Interviewer: The target is peroxisomal membrane protein 11A-like, from Asteroidea: MSQHQQTLLRNFIKFTSYTEGRDKLYRVTQYASRFLLWYYTNYGGPKNTVQTVQNLESAVTTSRKLFRMFRSAEFAQKAMDMLALTDDVQRLLTVIGYSGKALWLLVDHLIWFGKTDIYSVDTKKWSQRSAWCWLIALVSLTLNDLRKIQLLARRAADMQRAGTIKSMQGAELQRDIQKAHLQLIIDASDLLIPLSVLGYVSKGWGALGGVVSSVVAIHVVWNKNVHGQ

The starting nanobody, numbered sequentially like the target: QVQLVESGGGLVQPGGSLRLSCAASGITSNDYRMGWYRQAPGKQRELVARSNSGGKTVYADSVKGRFTISRDNDKSTVYLQMNSLKPEDTAVYYCNIEEFYDDPHEVDESWGQGTQVTVSS

The predicted pose of the binder on its target:
Amino acid sequence: MSQHQQTLLRNFIKFTSYTEGRDKLYRVTQYASRFLLWYYTNYGGPKNTVQTVQNLESAVTTSRKLFRMFRSAEFAQKAMDMLALTDDVQRLLTVIGYSGKALWLLVDHLIWFGKTDIYSVDTKKWSQRSAWCWLIALVSLTLNDLRKIQLLARRAADMQRAGTIKSMQGAELQRDIQKAHLQLIIDASDLLIPLSVLGYVSKGWGALGGVVSSVVAIHVVWNKNVHGQ
Amino acid sequence: QVQLVESGGGLVQPGGSLRLSCAASGITSNDYRMGWYRQAPGKQRELVARSNSGGKTVYADSVKGRFTISRDNDKSTVYLQMNSLKPEDTAVYYCNIEEFYDDPHEVDESWGQGTQVTVSS
């Protein structure tokens, strides 16, 4: 095995050693599988291939459910942490965003009680309500991404006027701007998902949104955990 | 979209039996439940029987002991065996499927066109 191949393998092992990295790989697989199933439903596909993709989607979704078990609490904590932000606009948008995600994930347990017939729950109704919660959260977080880019752009202009844009702090600012743009793509792409649940776009567009957001998220997590950025 | 094809309805005398079947195509989730609803003229659609993905069955009180739901997962088909039919069972019977997806919490619901069941002398 070449030195290049050993380096790639080592970096991949490091990436997958974090729960974050494994989750994004599973997420890409999940949404890619959903896109393929939508495609095969509309255009036909080999029965064995469709069954394999169904089983893969189900296995990956089940695996992700265990890792999601405490994410509602994680997003609730994030919402409380955002109360300390000094910018009023960012504070409002992030509190709405993370609170909505917490509620969205909490409804997952209610739907589970309904679909297993443990309790009489209108699973379609609650699915629609959770999709609205998620949509509102994503709109709020997307607007926050835009606000963050605006604020960082002002700082970049100030540093350029001061002649400090090439400093270590200027390099850090440019990385922060890049991260904010990538986060904007992630959140905006994810908007397609609750829109598809609500019936405003096709399931194919929803699945494509999930693939795009997950691939970009892999790039962000790889840079963070493999390269320290 | 899931497509549902119902069959087996008709006219029968009180005390008779019918067997409804519903074949589904285009299912994209391994986690789904299928069931039968009915709607009599001037009344709201009501659940008759449902079979969930884990094999648990639910029946309306008015049909317990008389109706049996069963499911052939290989053929994506659900059956409703209706015994000891009464005039109040007269209705249009609709097949229903709910597909469940996790992350997002999505429920996709589809309905058949319905099959008439008439119980009269």

Every structure and binding effect here is computed, not measured.

What would you expect H105N to do to binding strength?

Designer: Probably strengthen it greatly, making this the current lead. In CDR3, asparagine keeps histidine's hydrogen bonds to the target's W104 backbone and S127, and still rests against D108 and I111, though it stops hydrogen bonding to D108. The binder's D103 also gains a salt bridge to the target's R27. A compact, neutral amide may simply fit better.

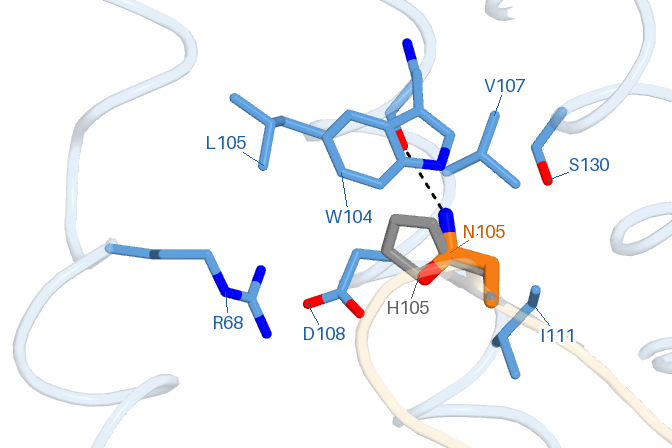
H105N near target W104, D108 and I111, with the old side chain gray, the new one orange and target residues blue. The close-ups each come from a single predicted structure, whose polar contacts are dashed; only those that persist from model to model count as bonds in the text.

Interviewer: Is E98F/D102E bad news for binding?

Designer: Yes, predicted binding suffers badly, and the nanobody cannot be placed reliably. In CDR3, E98 hydrogen bonds to the target's T123, which phenylalanine's ring cannot do. D102 pairs with the target's K65, and glutamate pushes that charge farther out. Either mutation could be responsible.

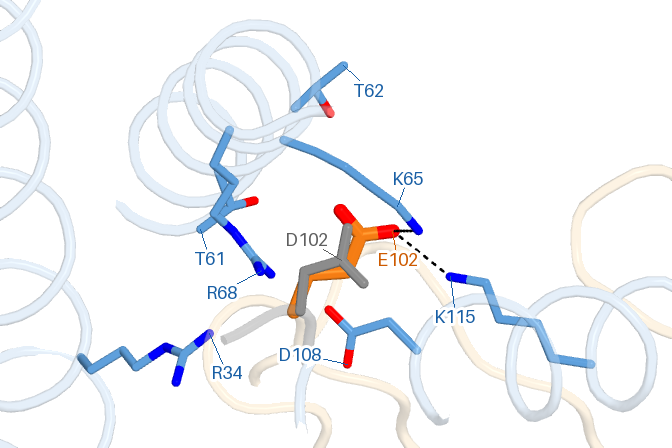
D102E with target R34, T61, K65 and D108.

Interviewer: What is the predicted effect of R33F?

Designer: Negative, strongly. This CDR1 arginine forms a salt bridge with the target's D117 and a hydrogen bond to the G114 backbone. Phenylalanine loses both and just leans on the target's K115, which suggests this spot wants a positive hydrogen bond donor.

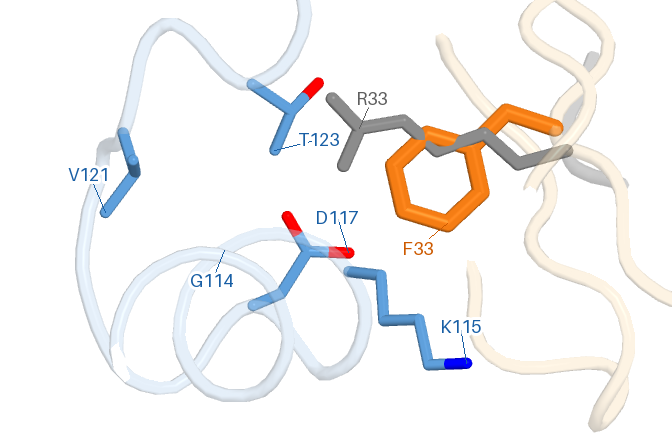
R33F with target G114, K115 and D117.

Interviewer: Is the interaction likely to be reinforced by S29N/D103S?

Designer: No, likely undermined. Position 29 in CDR1 only grazes the target with either side chain. In CDR3, serine keeps hydrogen bonds to the target's Y31 and R34 but gives up aspartate's salt bridges to R27 and R64. That loss is a plausible cause, though the mutations aren't separated.

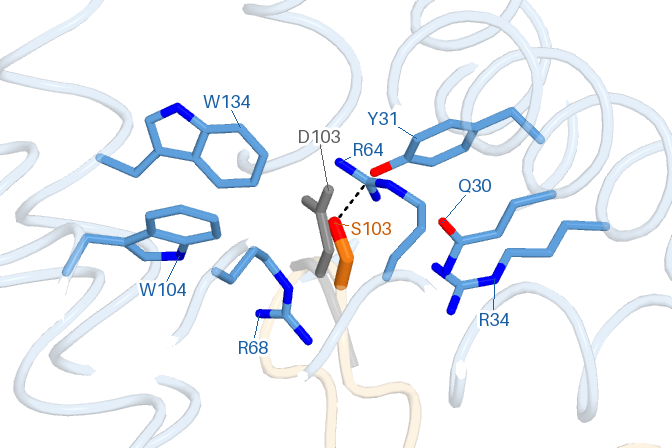
D103S with target Q30, Y31, R34 and R64.

Interviewer: F100E/D108A: keep or toss?

Designer: Toss; predicted binding is far worse, with no dependable arrangement of the complex. F100 lies against the target's I111, K115 and T123, while the binder's D108 pairs with the target's K203. The design probably sacrifices both a nonpolar contact and a salt bridge.

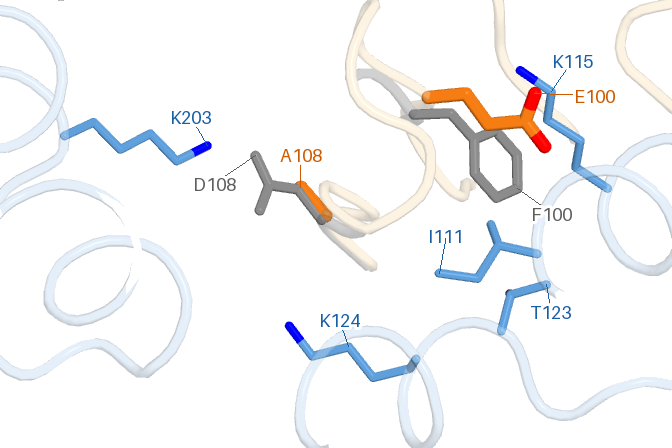
F100E/D108A laid onto the earlier design's pose, with target I111, K115, T123 and K203.

Interviewer: What do you expect from T28D/N105Q?

Designer: Probably much weaker binding. Position 28 stays at the fringe of the interface. Glutamine at 105 adds hydrogen bonds to the target's D108 backbone and S130, but the bond to S127 goes, as does the salt bridge from binder D103 to target R27. The longer side chain may displace the loop, despite its extra bonds.

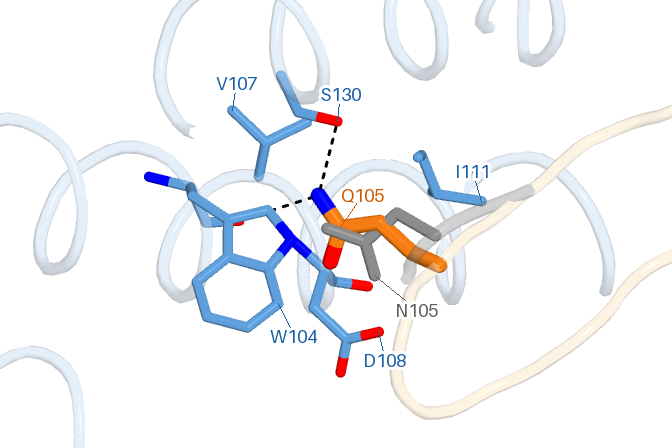
N105Q with target W104, D108, I111 and S130.

Interviewer: Does N105D spell trouble?

Designer: Yes, predicted binding falls sharply, and no convincing binding mode emerges. Aspartate is about asparagine's size, but it cannot donate a hydrogen bond to the target's W104 backbone, and it brings negative charge near the target's D108. Chemistry appears to matter here as well as size.

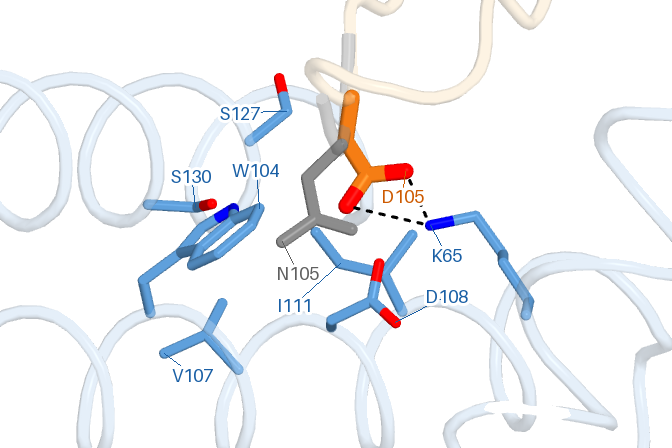
N105D with target W104, D108, I111 and S127.

Interviewer: And the effect of Y101W/D103Q, briefly?

Designer: Positive, in the prediction, so this becomes the current lead. Tyrosine at 101 packs only against the target's R34, whereas the broader tryptophan also reaches L37 and E57. Glutamine at 103 drops the salt bridges to the target's R27 and R64 but rests on R68, and the binder's E106 gains a bridge to R34. The wider aromatic contact may help, and an acid at 103 is evidently dispensable in this combination.

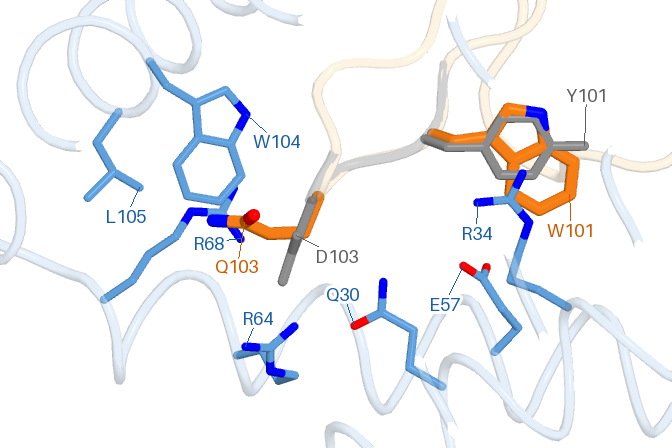
Y101W/D103Q with target Q30, R34, E57, R64 and R68.

Interviewer: Is N105S/E109F likely to tighten the interaction?

Designer: No, likely to loosen it. Serine hydrogen bonds to the target's D108 but loses asparagine's bonds to W104 and S127. At 109, late in CDR3, phenylalanine hardly meets the target's K124, which glutamate lies against. The binder's E106 also loses its bridge to R34. Either mutation could contribute.

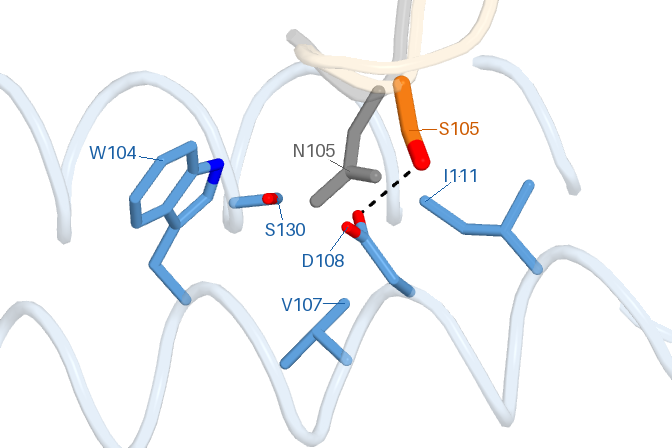
N105S with target W104, D108 and I111.

Interviewer: Would you keep or toss Q103S/E106F?

Designer: Toss; computed binding worsens greatly. Serine at 103 still finds hydrogen bonds, including one to the target's R68. Phenylalanine at 106 retains contact with the target's V197 but forfeits salt bridges to R34 and K203. I suspect the lost charge, although the two effects can't be disentangled.

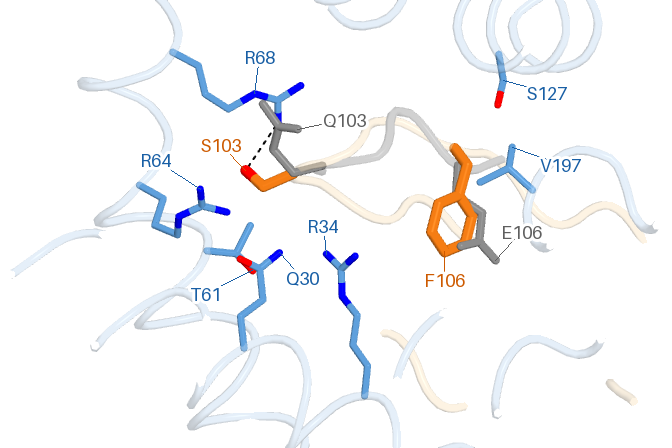
Q103S/E106F with target Q30, R34, R68 and V197.

Interviewer: What should E98D/E109Y do to binding, if anything?

Designer: Probably weaken it severely; the model cannot settle on a placement. Aspartate may be too short for E98's hydrogen bond to the target's T123, and tyrosine removes an acid from beside the target's K124. Without a trustworthy structure, both remain guesses.

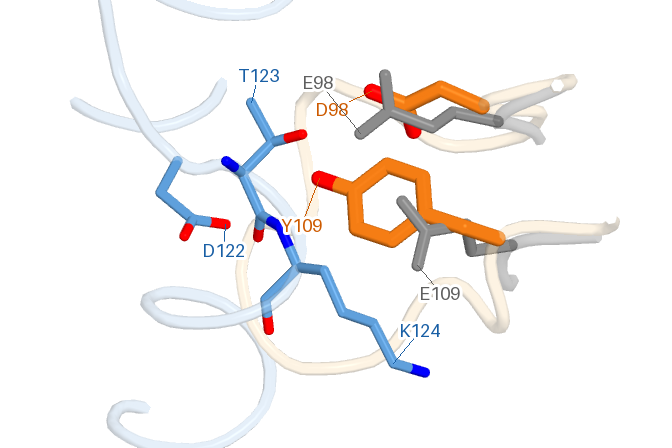
E98D/E109Y laid onto the earlier design's pose, with target D122, T123 and K124.

Interviewer: Is D31E bad news?

Designer: No, it's neutral news: predicted binding is about the same, and the current lead keeps D31. Either acid at this CDR1 position forms a salt bridge with the target's K115, whose flexible side chain can presumably accommodate both lengths.

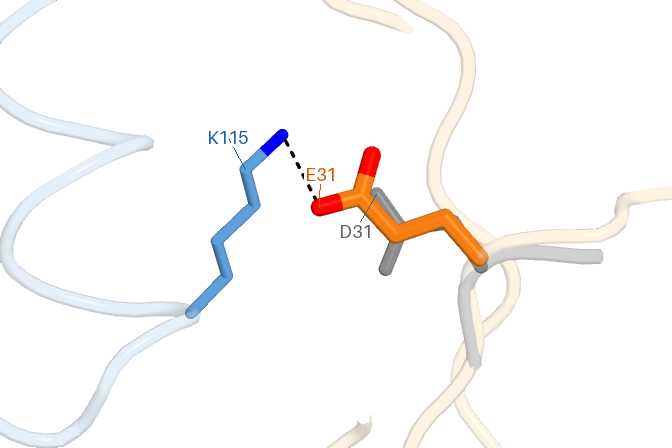
D31E with target K115.

Interviewer: Your short verdict on F100Y/P104L?

Designer: Very negative, as predicted, with the nanobody's position left uncertain. Tyrosine adds a hydroxyl to the ring lying by the target's I111. Leucine replaces a rigid proline nestled against the target's W134, I193 and V197. Crowding or an altered loop shape could explain it, but the contacts don't decide.

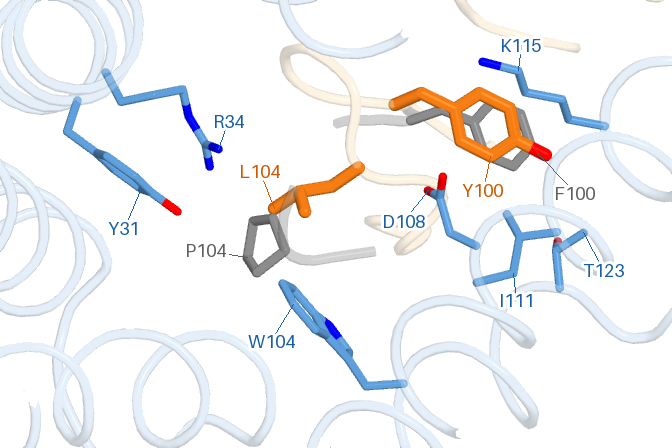
F100Y/P104L laid onto the earlier design's pose, with target Y31, R34, I111 and K115.

Interviewer: Should N105S/V107L reinforce the interaction?

Designer: No, it is likely to undermine it badly, and no credible complex results. Serine again removes the amide at 105. The binder's V107 sits against the target's T123, K124 and S127, with backbone hydrogen bonds to the last two, and a larger leucine might disturb that close approach.

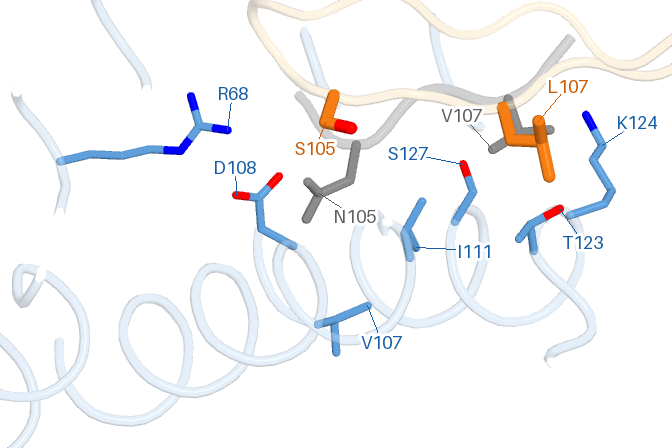
N105S/V107L laid onto the earlier design's pose, with target I111, T123, K124 and S127.

Interviewer: T28Y/W101Y: keep or toss?

Designer: Toss; predicted binding worsens. Tyrosine at 28 reaches the target's L37, W38 and R34 backbone, but that position's backbone bond to Q54 disappears. Going back to tyrosine at 101 surrenders contact with the target's L37 and E57. This fits tryptophan being useful, without proving it.

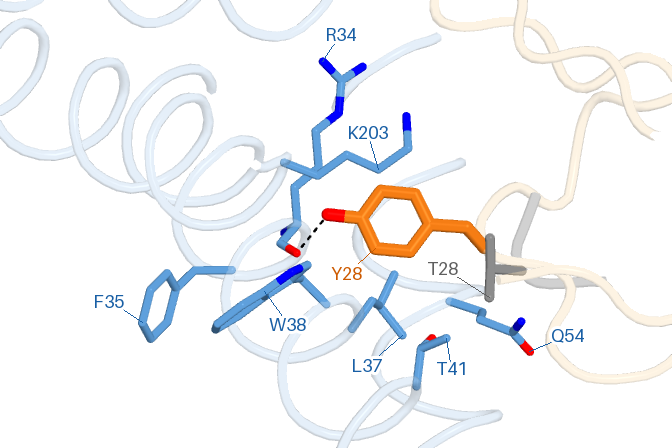
T28Y with target R34, L37, W38 and Q54.

Interviewer: How would you expect D102S/P104D to change binding?

Designer: Probably strengthen it, and this becomes the current lead. Serine at 102 gives up salt bridges to the target's K65 and K115, but also removes a negative charge near the target's D108. Aspartate at 104 stays against the target's W134 and I193, loses V197, and adds a hydrogen bond to Y31 and a salt bridge to R34. The loop's charge may be better placed, though neither mutation alone can take the credit.

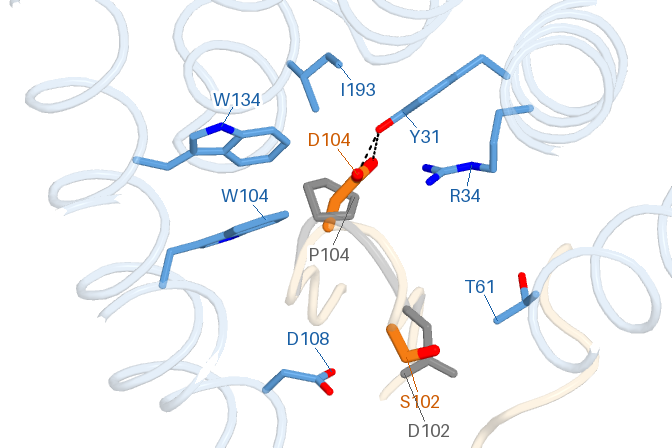
D102S/P104D with target Y31, R34, T61, D108 and W134.

Interviewer: Does N105L/E106S hurt binding?

Designer: Yes, heavily by prediction, and the docking becomes unreliable. Leucine's side chain cannot hydrogen bond to the target's W104 backbone, and serine cannot replace glutamate's salt bridges to R34 and K203. Two neighboring polar anchors are probably lost together.

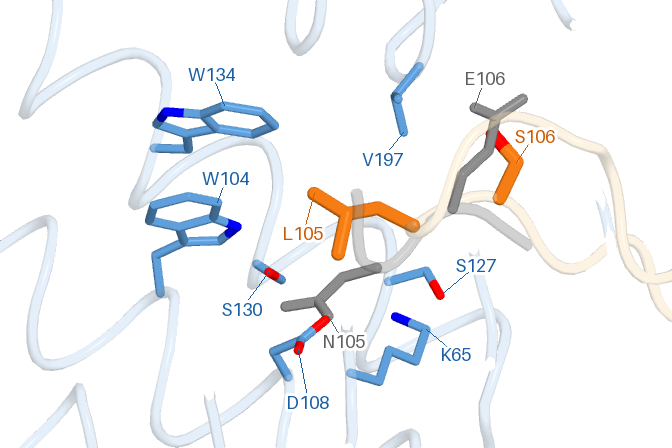
N105L/E106S with target W104, D108, S127 and V197.

Interviewer: Which design comes out best overall?

Designer: The one carrying Y101W/D102S/D103Q/P104D/H105N, all in CDR3. It is predicted to bind far better than the start, with a confidently modelled interface: QVQLVESGGGLVQPGGSLRLSCAASGITSNDYRMGWYRQAPGKQRELVARSNSGGKTVYADSVKGRFTISRDNDKSTVYLQMNSLKPEDTAVYYCNIEEFWSQDNEVDESWGQGTQVTVSS

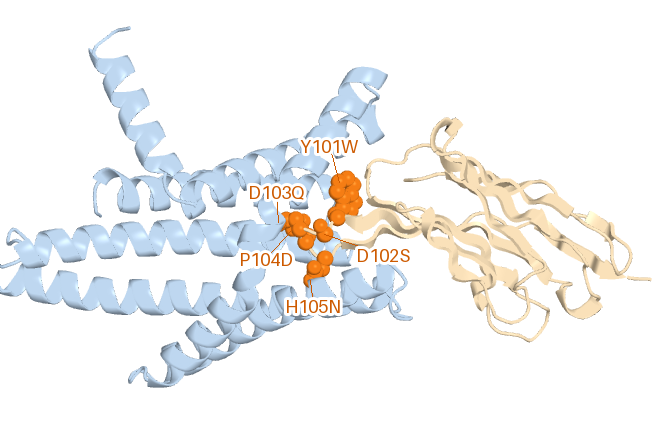
The final complex, with the target pale blue, the binder pale orange and side chains that differ from the start as orange spheres.

Interviewer: So what does this target want from a binder?

Designer: The predictions favor a closely fitted CDR3 with carefully placed charges. The clearest single-mutation evidence supports a small, neutral amide at binder position 105, bonding to the target's W104 backbone, and arginine at 33, facing the target's D117. Either acid serves at 31, opposite the target's K115.

Paired mutations give less certain support for acids at binder positions 104, 106 and 108, facing the target's R34 and K203, and for glutamate at 98, bonding to T123. The favored loop also packs through F100, W101 and V107, with neutral, polar side chains at 102 and 103.

The predictions argue against an acid at 105, close to the target's D108, and against replacing R33 with a nonpolar ring. More tentatively, avoid lengthening or shrinking N105, stripping the charge from E106, or enlarging the nonpolar side chains at 104 and 107.